Researcher: The target is a DUF7739 domain-containing protein from Streptomycetaceae: MGIHWGEYTGHRSCRTTQQLATRLRLAGVGDTATIRTFLTALDGDYRDALTFTPSQAEQIKYALHLAVRRMRWFTLPGWRRLAILLANDAEHAAHNGGWTIE

The starting design is a 94-residue minibinder: SEEEYERANERRLKIALRIKEKYGKRVAVAFNEAALAIAVGAKSEEVAEKVREILKKEEGVEYVVIKNDESDKDKAFEAIREAAMKFIKKKAAQ

The two are predicted to dock like this:
Amino acid sequence: MGIHWGEYTGHRSCRTTQQLATRLRLAGVGDTATIRTFLTALDGDYRDALTFTPSQAEQIKYALHLAVRRMRWFTLPGWRRLAILLANDAEHAAHNGGWTIE
Amino acid sequence: SEEEYERANERRLKIALRIKEKYGKRVAVAFNEAALAIAVGAKSEEVAEKVREILKKEEGVEYVVIKNDESDKDKAFEAIREAAMKFIKKKAAQ
């Protein structure tokens, strides 16, 4: 099925977010535990609700913006737009007590 | 068909990711989805040649590999973007 990521992103199938995760990995968005957990969630490999603190959400926002900058040169626009929507939800979460994904 | 494109796209993304995982910081790897072409900037000619050997074995996969020892990741991606665009322009002229 899928996961609801937030107001900007909405509900997305795990196949769709898995395809984004592959592109984010290729773009080299980071290797921290927070980023790995986020990428695993995009893959659909998480079975429990995920919560990111405001600080973790800010880290994810930064990683997504980095990916968007790198993707503009080689990736079709639809994938960049999805990453921007996720970055908007990460930013909202960073200012609103964290990010719960289920 | 759209399904054929999606499968071709997915195959090439997986190949690109395998190369990035194998060589880590010694390569910058991009996949130009419009052209279905893999572009690699390798830090040495030895790595470039090994990457070419991998890509050569993938039937029907178009690619460009350059030597690029740029340490700044963003500039490295810009360099392989330029190489990929040149490849696409050359192919379109055929």

How does it sit?

Modeller: Its first helix lies against target Arg23, Arg25 and Leu26. A strand and loop meet the target's Phe74 loop, and its third helix reaches target Arg69, Arg70 and Trp73. All structures and binding effects here are computed, not measured in a laboratory.

Researcher: Each round mutates the parent sequence, the best binder so far. Glu10, in the first helix, grazes target Arg15. Does Glu10Gly compromise recognition?

Modeller: Yes, predicted recognition is compromised, and no reliable pose emerges. Glycine's flexibility may destabilize the helix.

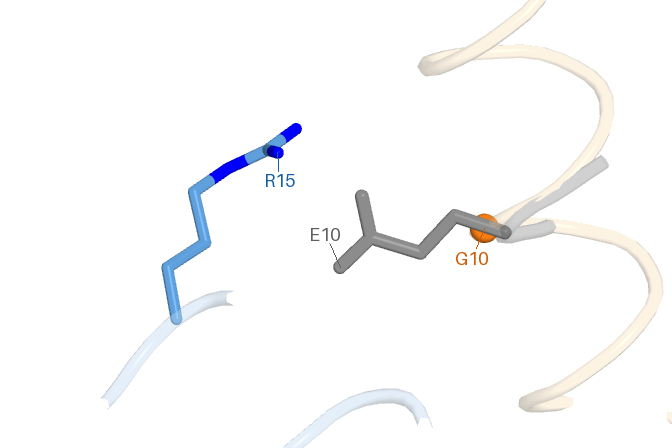
Glu10Gly near target Arg15, with the old side chain gray, the new orange and target residues blue. These views use one predicted model apiece and draw its polar contacts as dashes; some don't hold up in repeat predictions, and the text doesn't count them.

Researcher: Loop residue Glu33 forms a salt bridge with target Arg23, hydrogen-bonds backbone to backbone with target Phe74, and touches target Thr75 and Leu76. Does Glu33Met sacrifice binding strength?

Modeller: Yes, predicted strength falls sharply, and the binder's placement becomes uncertain. Methionine probably suffers for lacking the charge to pair with arginine.

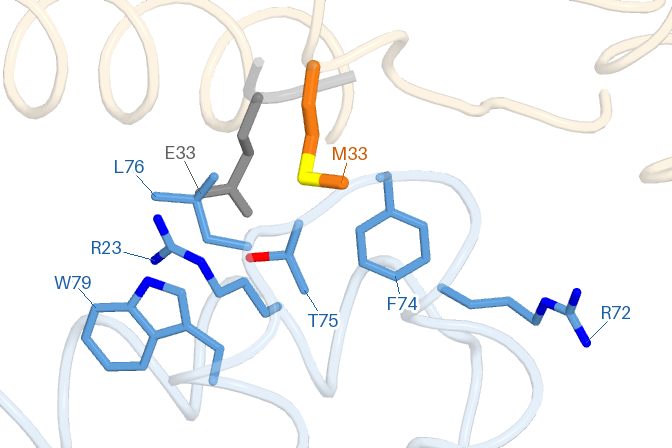
Glu33Met with target Arg23, Phe74, Thr75 and Leu76.

Researcher: Lys73, in the third helix, lies against target Arg70, also positive. How does binding shift, if at all, with Lys73Leu?

Modeller: Predicted binding shifts far upward, making this the parent sequence. Leucine still rests on target Arg70, presumably without the repulsion, and binder Lys20 now meets target Leu26.

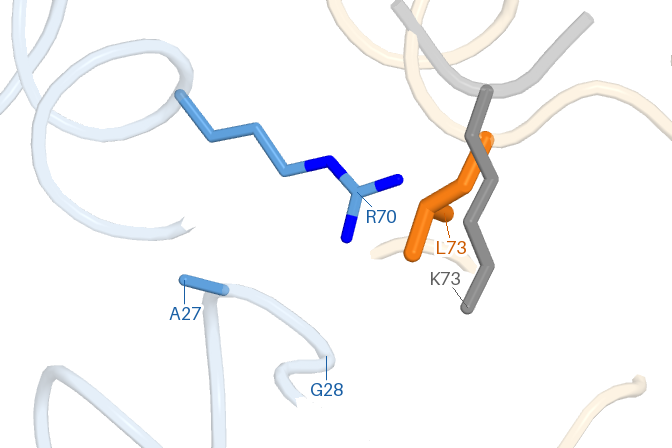
Lys73Leu with target Ala27, Gly28 and Arg70.

Researcher: Leu13, in the first helix, contacts target Thr22 and Arg23. Is Leu13Thr harmful or helpful to the complex?

Modeller: Very harmful, by prediction. Threonine only brushes both, and binder Asn9 loses its hydrogen bond to target Arg23. A short side chain branching near the backbone may reach poorly and strain the helix.

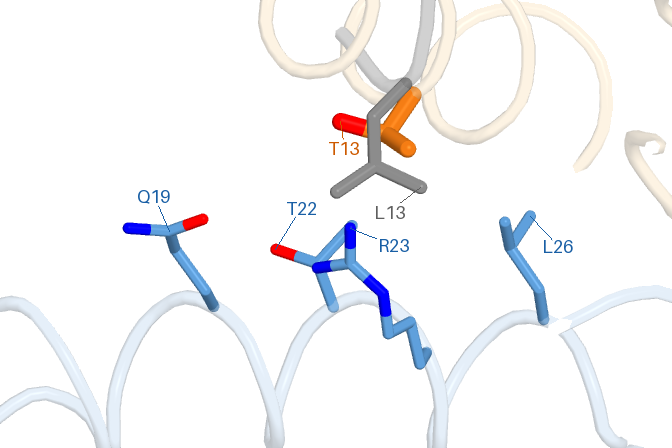
Leu13Thr with target Gln19, Thr22, Arg23 and Leu26.

Researcher: Strand residue Phe31 skims target Phe74. How would you describe the impact of Phe31Val?

Modeller: Positive in the prediction, so it is kept. Valine skims the same ring, and some contacts disappear elsewhere, including binder Asp74's salt bridge to target Arg69. The contacts don't explain the gain.

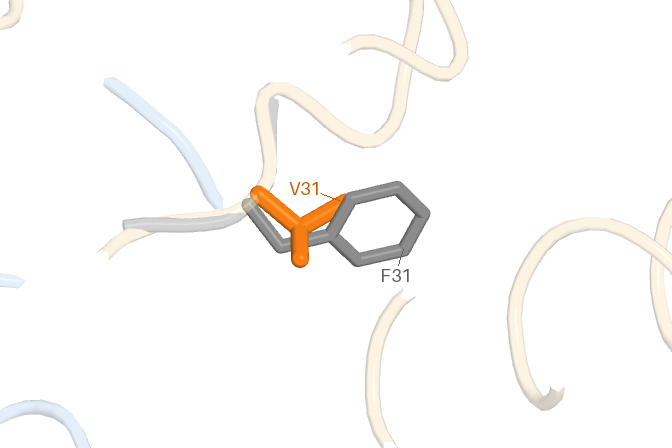
Phe31Val, with no target residue close enough to draw.

Researcher: Phe77, in the third helix, nestles against target Ala27, Arg70 and Phe74. Does Phe77Glu compromise recognition?

Modeller: Yes, modelled recognition suffers badly. Of those partners, glutamate retains only Arg70. This largely nonpolar patch seems to suit a broad ring better than a charge.

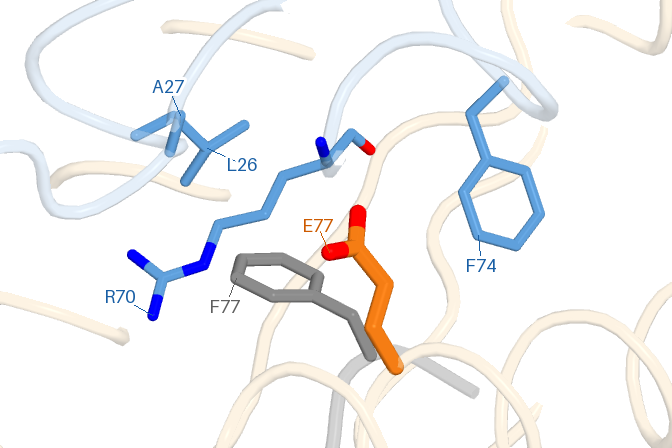
Phe77Glu with target Leu26, Ala27, Arg70 and Phe74.

Researcher: Asn9, in the first helix, now grazes target Arg23, while Met85, in the third, has no steady partner. Does Asn9Val/Met85Lys sacrifice strength?

Modeller: No, predicted strength is about preserved, and the parent sequence stays. Val9 remains marginal, while Lys85 meets target Trp73 without evident net benefit.

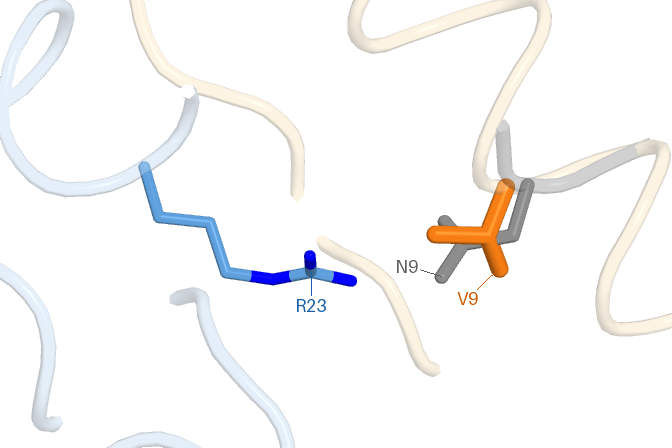
Asn9Val beside target Arg23.

Researcher: Glu33 links target Arg23 and the Phe74 loop. Does binding shift with Glu33Tyr?

Modeller: It shifts far downward in the model. Tyrosine lies along that loop but loses the salt bridge and backbone hydrogen bond, which packing apparently cannot replace.

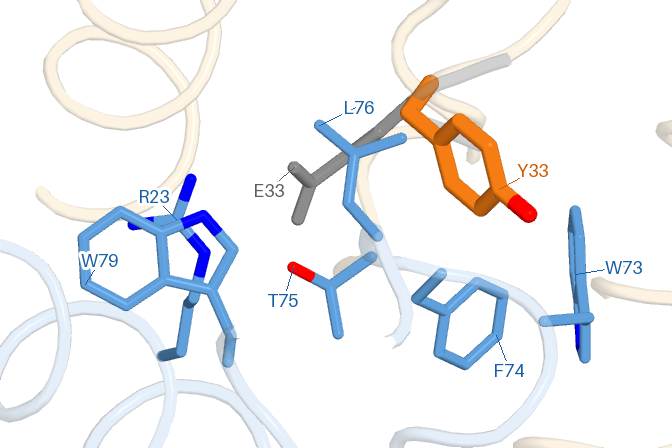
Glu33Tyr with target Arg23, Phe74, Thr75 and Leu76.

Researcher: Glu10 now brushes target Gln19, and Leu73 contacts target Gly28 and Arg70. Is Glu10Gly/Leu73Lys harmful or helpful?

Modeller: Harmful, as modelled. Gly10 has no stable contact, and Lys73 keeps only target Arg70. Both residues fare worse in earlier single comparisons, so both may contribute.

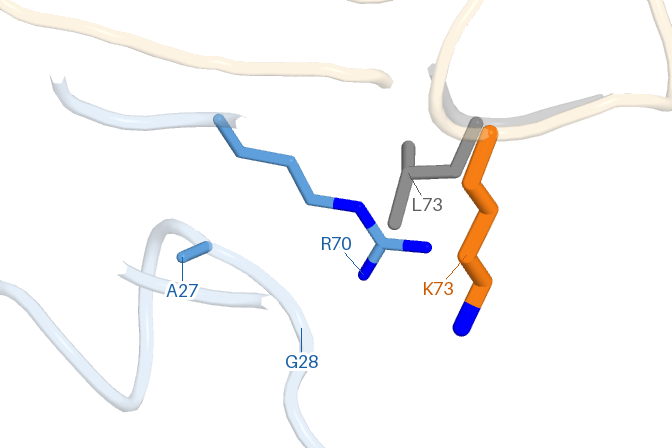
Leu73Lys with target Ala27, Gly28 and Arg70.

Researcher: What is the impact of Glu33Phe, which replaces target Arg23's salt-bridge partner with a nonpolar ring?

Modeller: Strongly negative, by prediction. Like tyrosine, it touches target Phe74, Thr75 and Leu76 but makes neither polar link, the likely cost. Binder Ile80 and Arg81 also lose target Phe74.

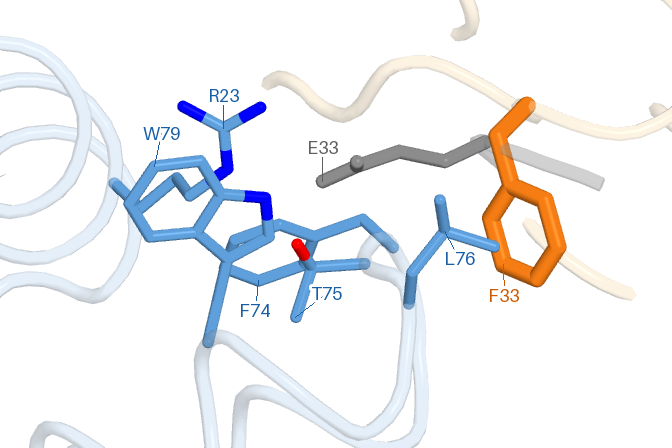
Glu33Phe with target Arg23, Phe74, Thr75 and Leu76.

Researcher: Ile80, in the third helix, leans on target Phe74. Does Ile80Val compromise recognition?

Modeller: No, predicted recognition is essentially unaffected, and isoleucine stays. Valine still reaches the ring, so the extra carbon seems dispensable.

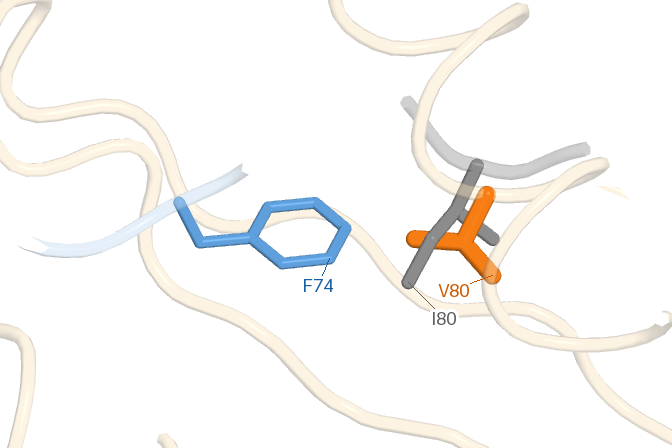
Ile80Val beside target Phe74.

Researcher: Glu10 skims target Gln19, and its helix neighbour Arg12 has no lasting target contact. Does Glu10Asp/Arg12His sacrifice strength?

Modeller: No, computed strength roughly holds, and the parent sequence is unchanged. Neither replacement steadily engages the target, so probably little is at stake.

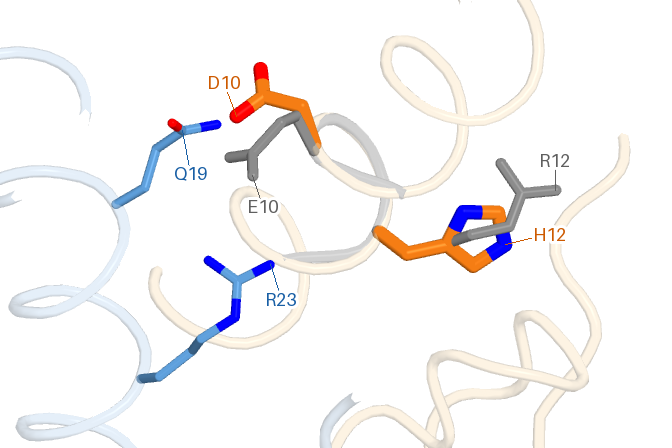
Glu10Asp/Arg12His with target Gln19 and Arg23.

Researcher: How does binding shift with Glu10Asp alone, shortening that side chain near target Gln19?

Modeller: Predicted binding hardly shifts, so glutamate stays. Aspartate loses that faint contact, suggesting that glycine's trouble lies in the backbone instead.

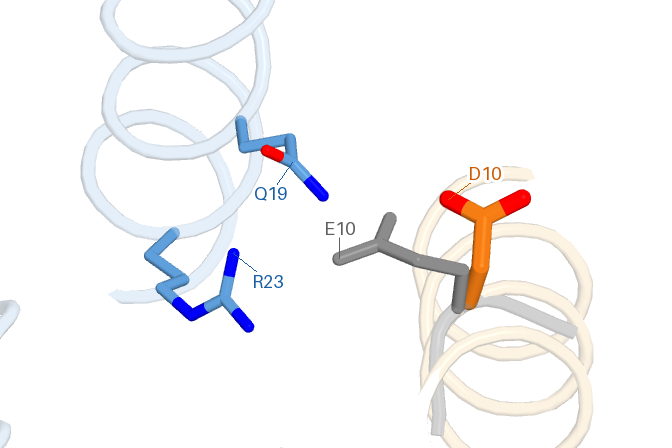
Glu10Asp with target Gln19 and Arg23.

Researcher: Is Glu33Thr, placing a small polar residue where glutamate holds target Arg23 and Phe74, harmful or helpful?

Modeller: Very harmful in the model. Threonine keeps the backbone bond to target Phe74 and even hydrogen-bonds to target Arg23. A neutral bond appears a poor substitute for the salt bridge.

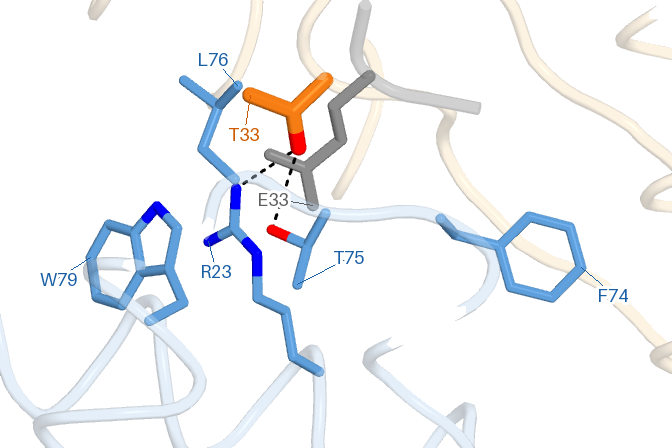
Glu33Thr with target Arg23, Phe74, Thr75 and Leu76.

Researcher: With Glu10 grazing target Gln19 and Glu33 paired to target Arg23, how would you describe the impact of Glu10Tyr/Glu33Leu?

Modeller: Predicted to be strongly negative, with no dependable pose. Losing Glu33's charge is a plausible cause, though this round cannot separate the mutations.

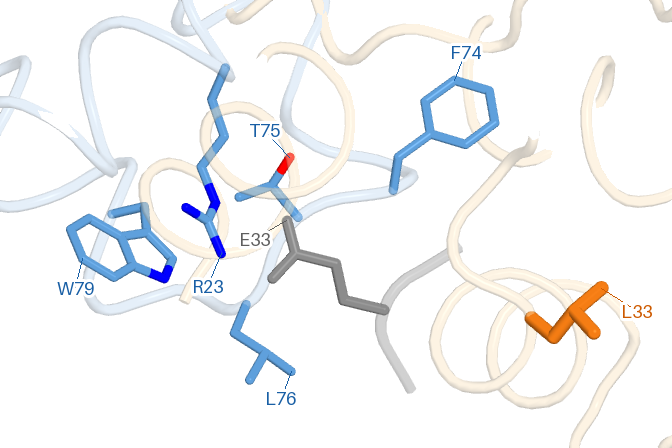
Glu33Leu laid onto the parent sequence's pose, with target Arg23, Phe74 and Leu76.

Researcher: Leu13 rests on target Arg23, and strand residue Asn32 brushes target Trp73 and Phe74. Does Leu13Asn/Asn32Val compromise recognition?

Modeller: No, predicted recognition improves, and both join the parent sequence. Asn13 stays against target Arg23, Val32 settles on target Phe74, and Glu33 adds a hydrogen bond to target Leu76's backbone. A snugger fit to that loop may help, but neither mutation is isolated. Binder Asp74 also regains target Arg69, as it does in many unimproved variants.

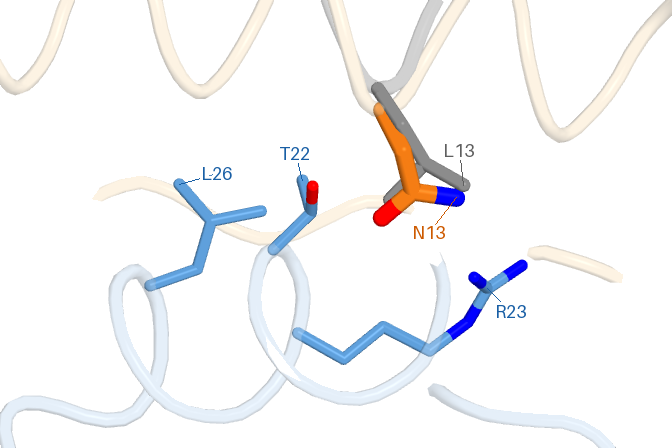
Leu13Asn with target Thr22, Arg23 and Leu26.

Researcher: Glu33 now bonds to target Arg23, Phe74 and Leu76. Does Glu33Asn sacrifice strength?

Modeller: Yes, expected strength drops. Asparagine bonds to the backbone of target Phe74 and Thr75, and binder Asn9 hydrogen-bonds to target Arg23, but the missing salt bridge probably outweighs these.

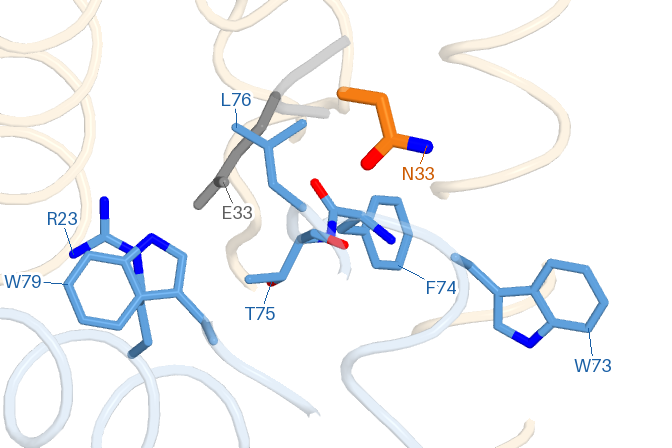
Glu33Asn with target Arg23, Phe74, Thr75 and Leu76.

Researcher: Arg81, in the third helix, lies against target Trp73 and Phe74. Does binding shift with Arg81Lys?

Modeller: Not appreciably in the prediction, so arginine stays. Lysine touches both rings, suggesting either long, positive side chain serves.

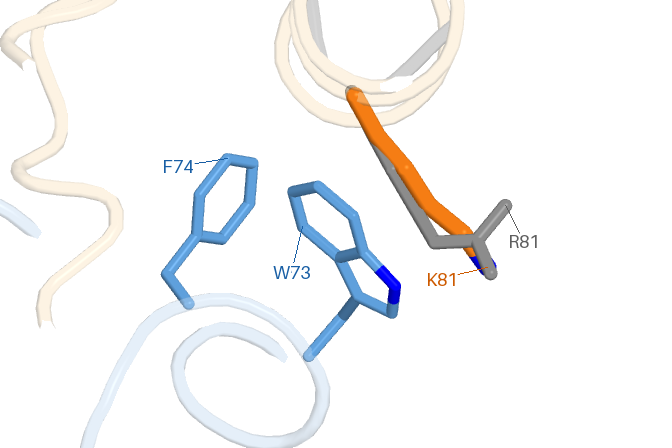
Arg81Lys with target Trp73 and Phe74.

Researcher: Strand residue Ala30 touches target Phe74, while Phe77 spans target Ala27, Arg70 and Phe74. Is Ala30Thr/Phe77Ile harmful or helpful?

Modeller: Harmful, by prediction. Thr30 keeps its contact, but Ile77 misses target Ala27. Binder Lys20 loses target Leu26, and binder Ile80 loses target Phe74. Packing seems looser, though either mutation could be responsible.

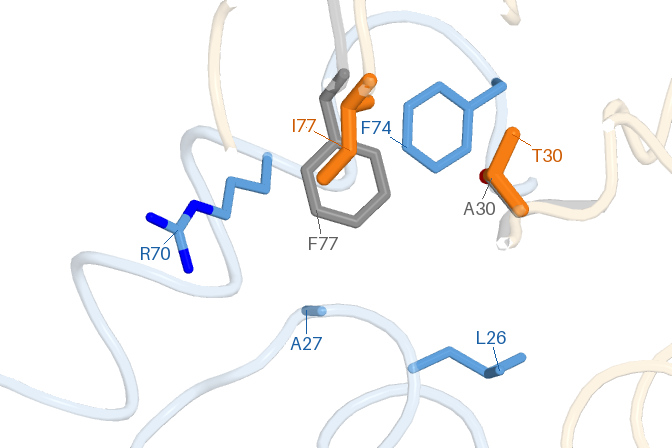
Ala30Thr/Phe77Ile with target Leu26, Ala27, Arg70 and Phe74.

Researcher: Which design ranks best overall?

Modeller: The one carrying Leu13Asn/Phe31Val/Asn32Val/Lys73Leu, predicted to bind far better than the start, with a confidently modelled interface: SEEEYERANERRNKIALRIKEKYGKRVAVAVVEAALAIAVGAKSEEVAEKVREILKKEEGVEYVVIKNDESDLDKAFEAIREAAMKFIKKKAAQ

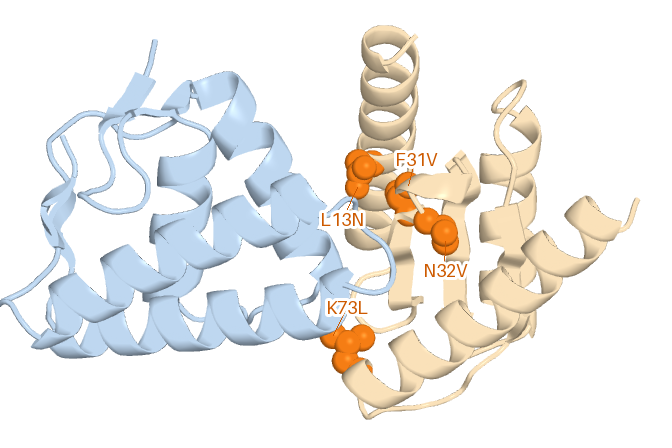
The final complex, target pale blue and binder pale orange, with side chains differing from the start as orange spheres.

Researcher: What does this target want from a binder?

Modeller: The predictions favor charge matched to its arginines and close packing around its Phe74. Binder Glu33 pairs with target Arg23 while gripping the loop backbone, and every variant replacing it does worse. Beside target Arg70, they favor leucine at binder position 73, with binder Asp74 supplying salt bridges and Phe77 a broad nonpolar face.

Binder Ala30, Val32, Ile80 and Arg81 surround target Phe74, with valine tolerated at 80 and lysine at 81. Val31 is favored for unclear reasons, and Asn13 and Val32 are supported only as a pair. In the binder, the predictions argue against an uncharged residue at 33, lysine at 73, glutamate at 77, threonine at 13 and glycine at 10.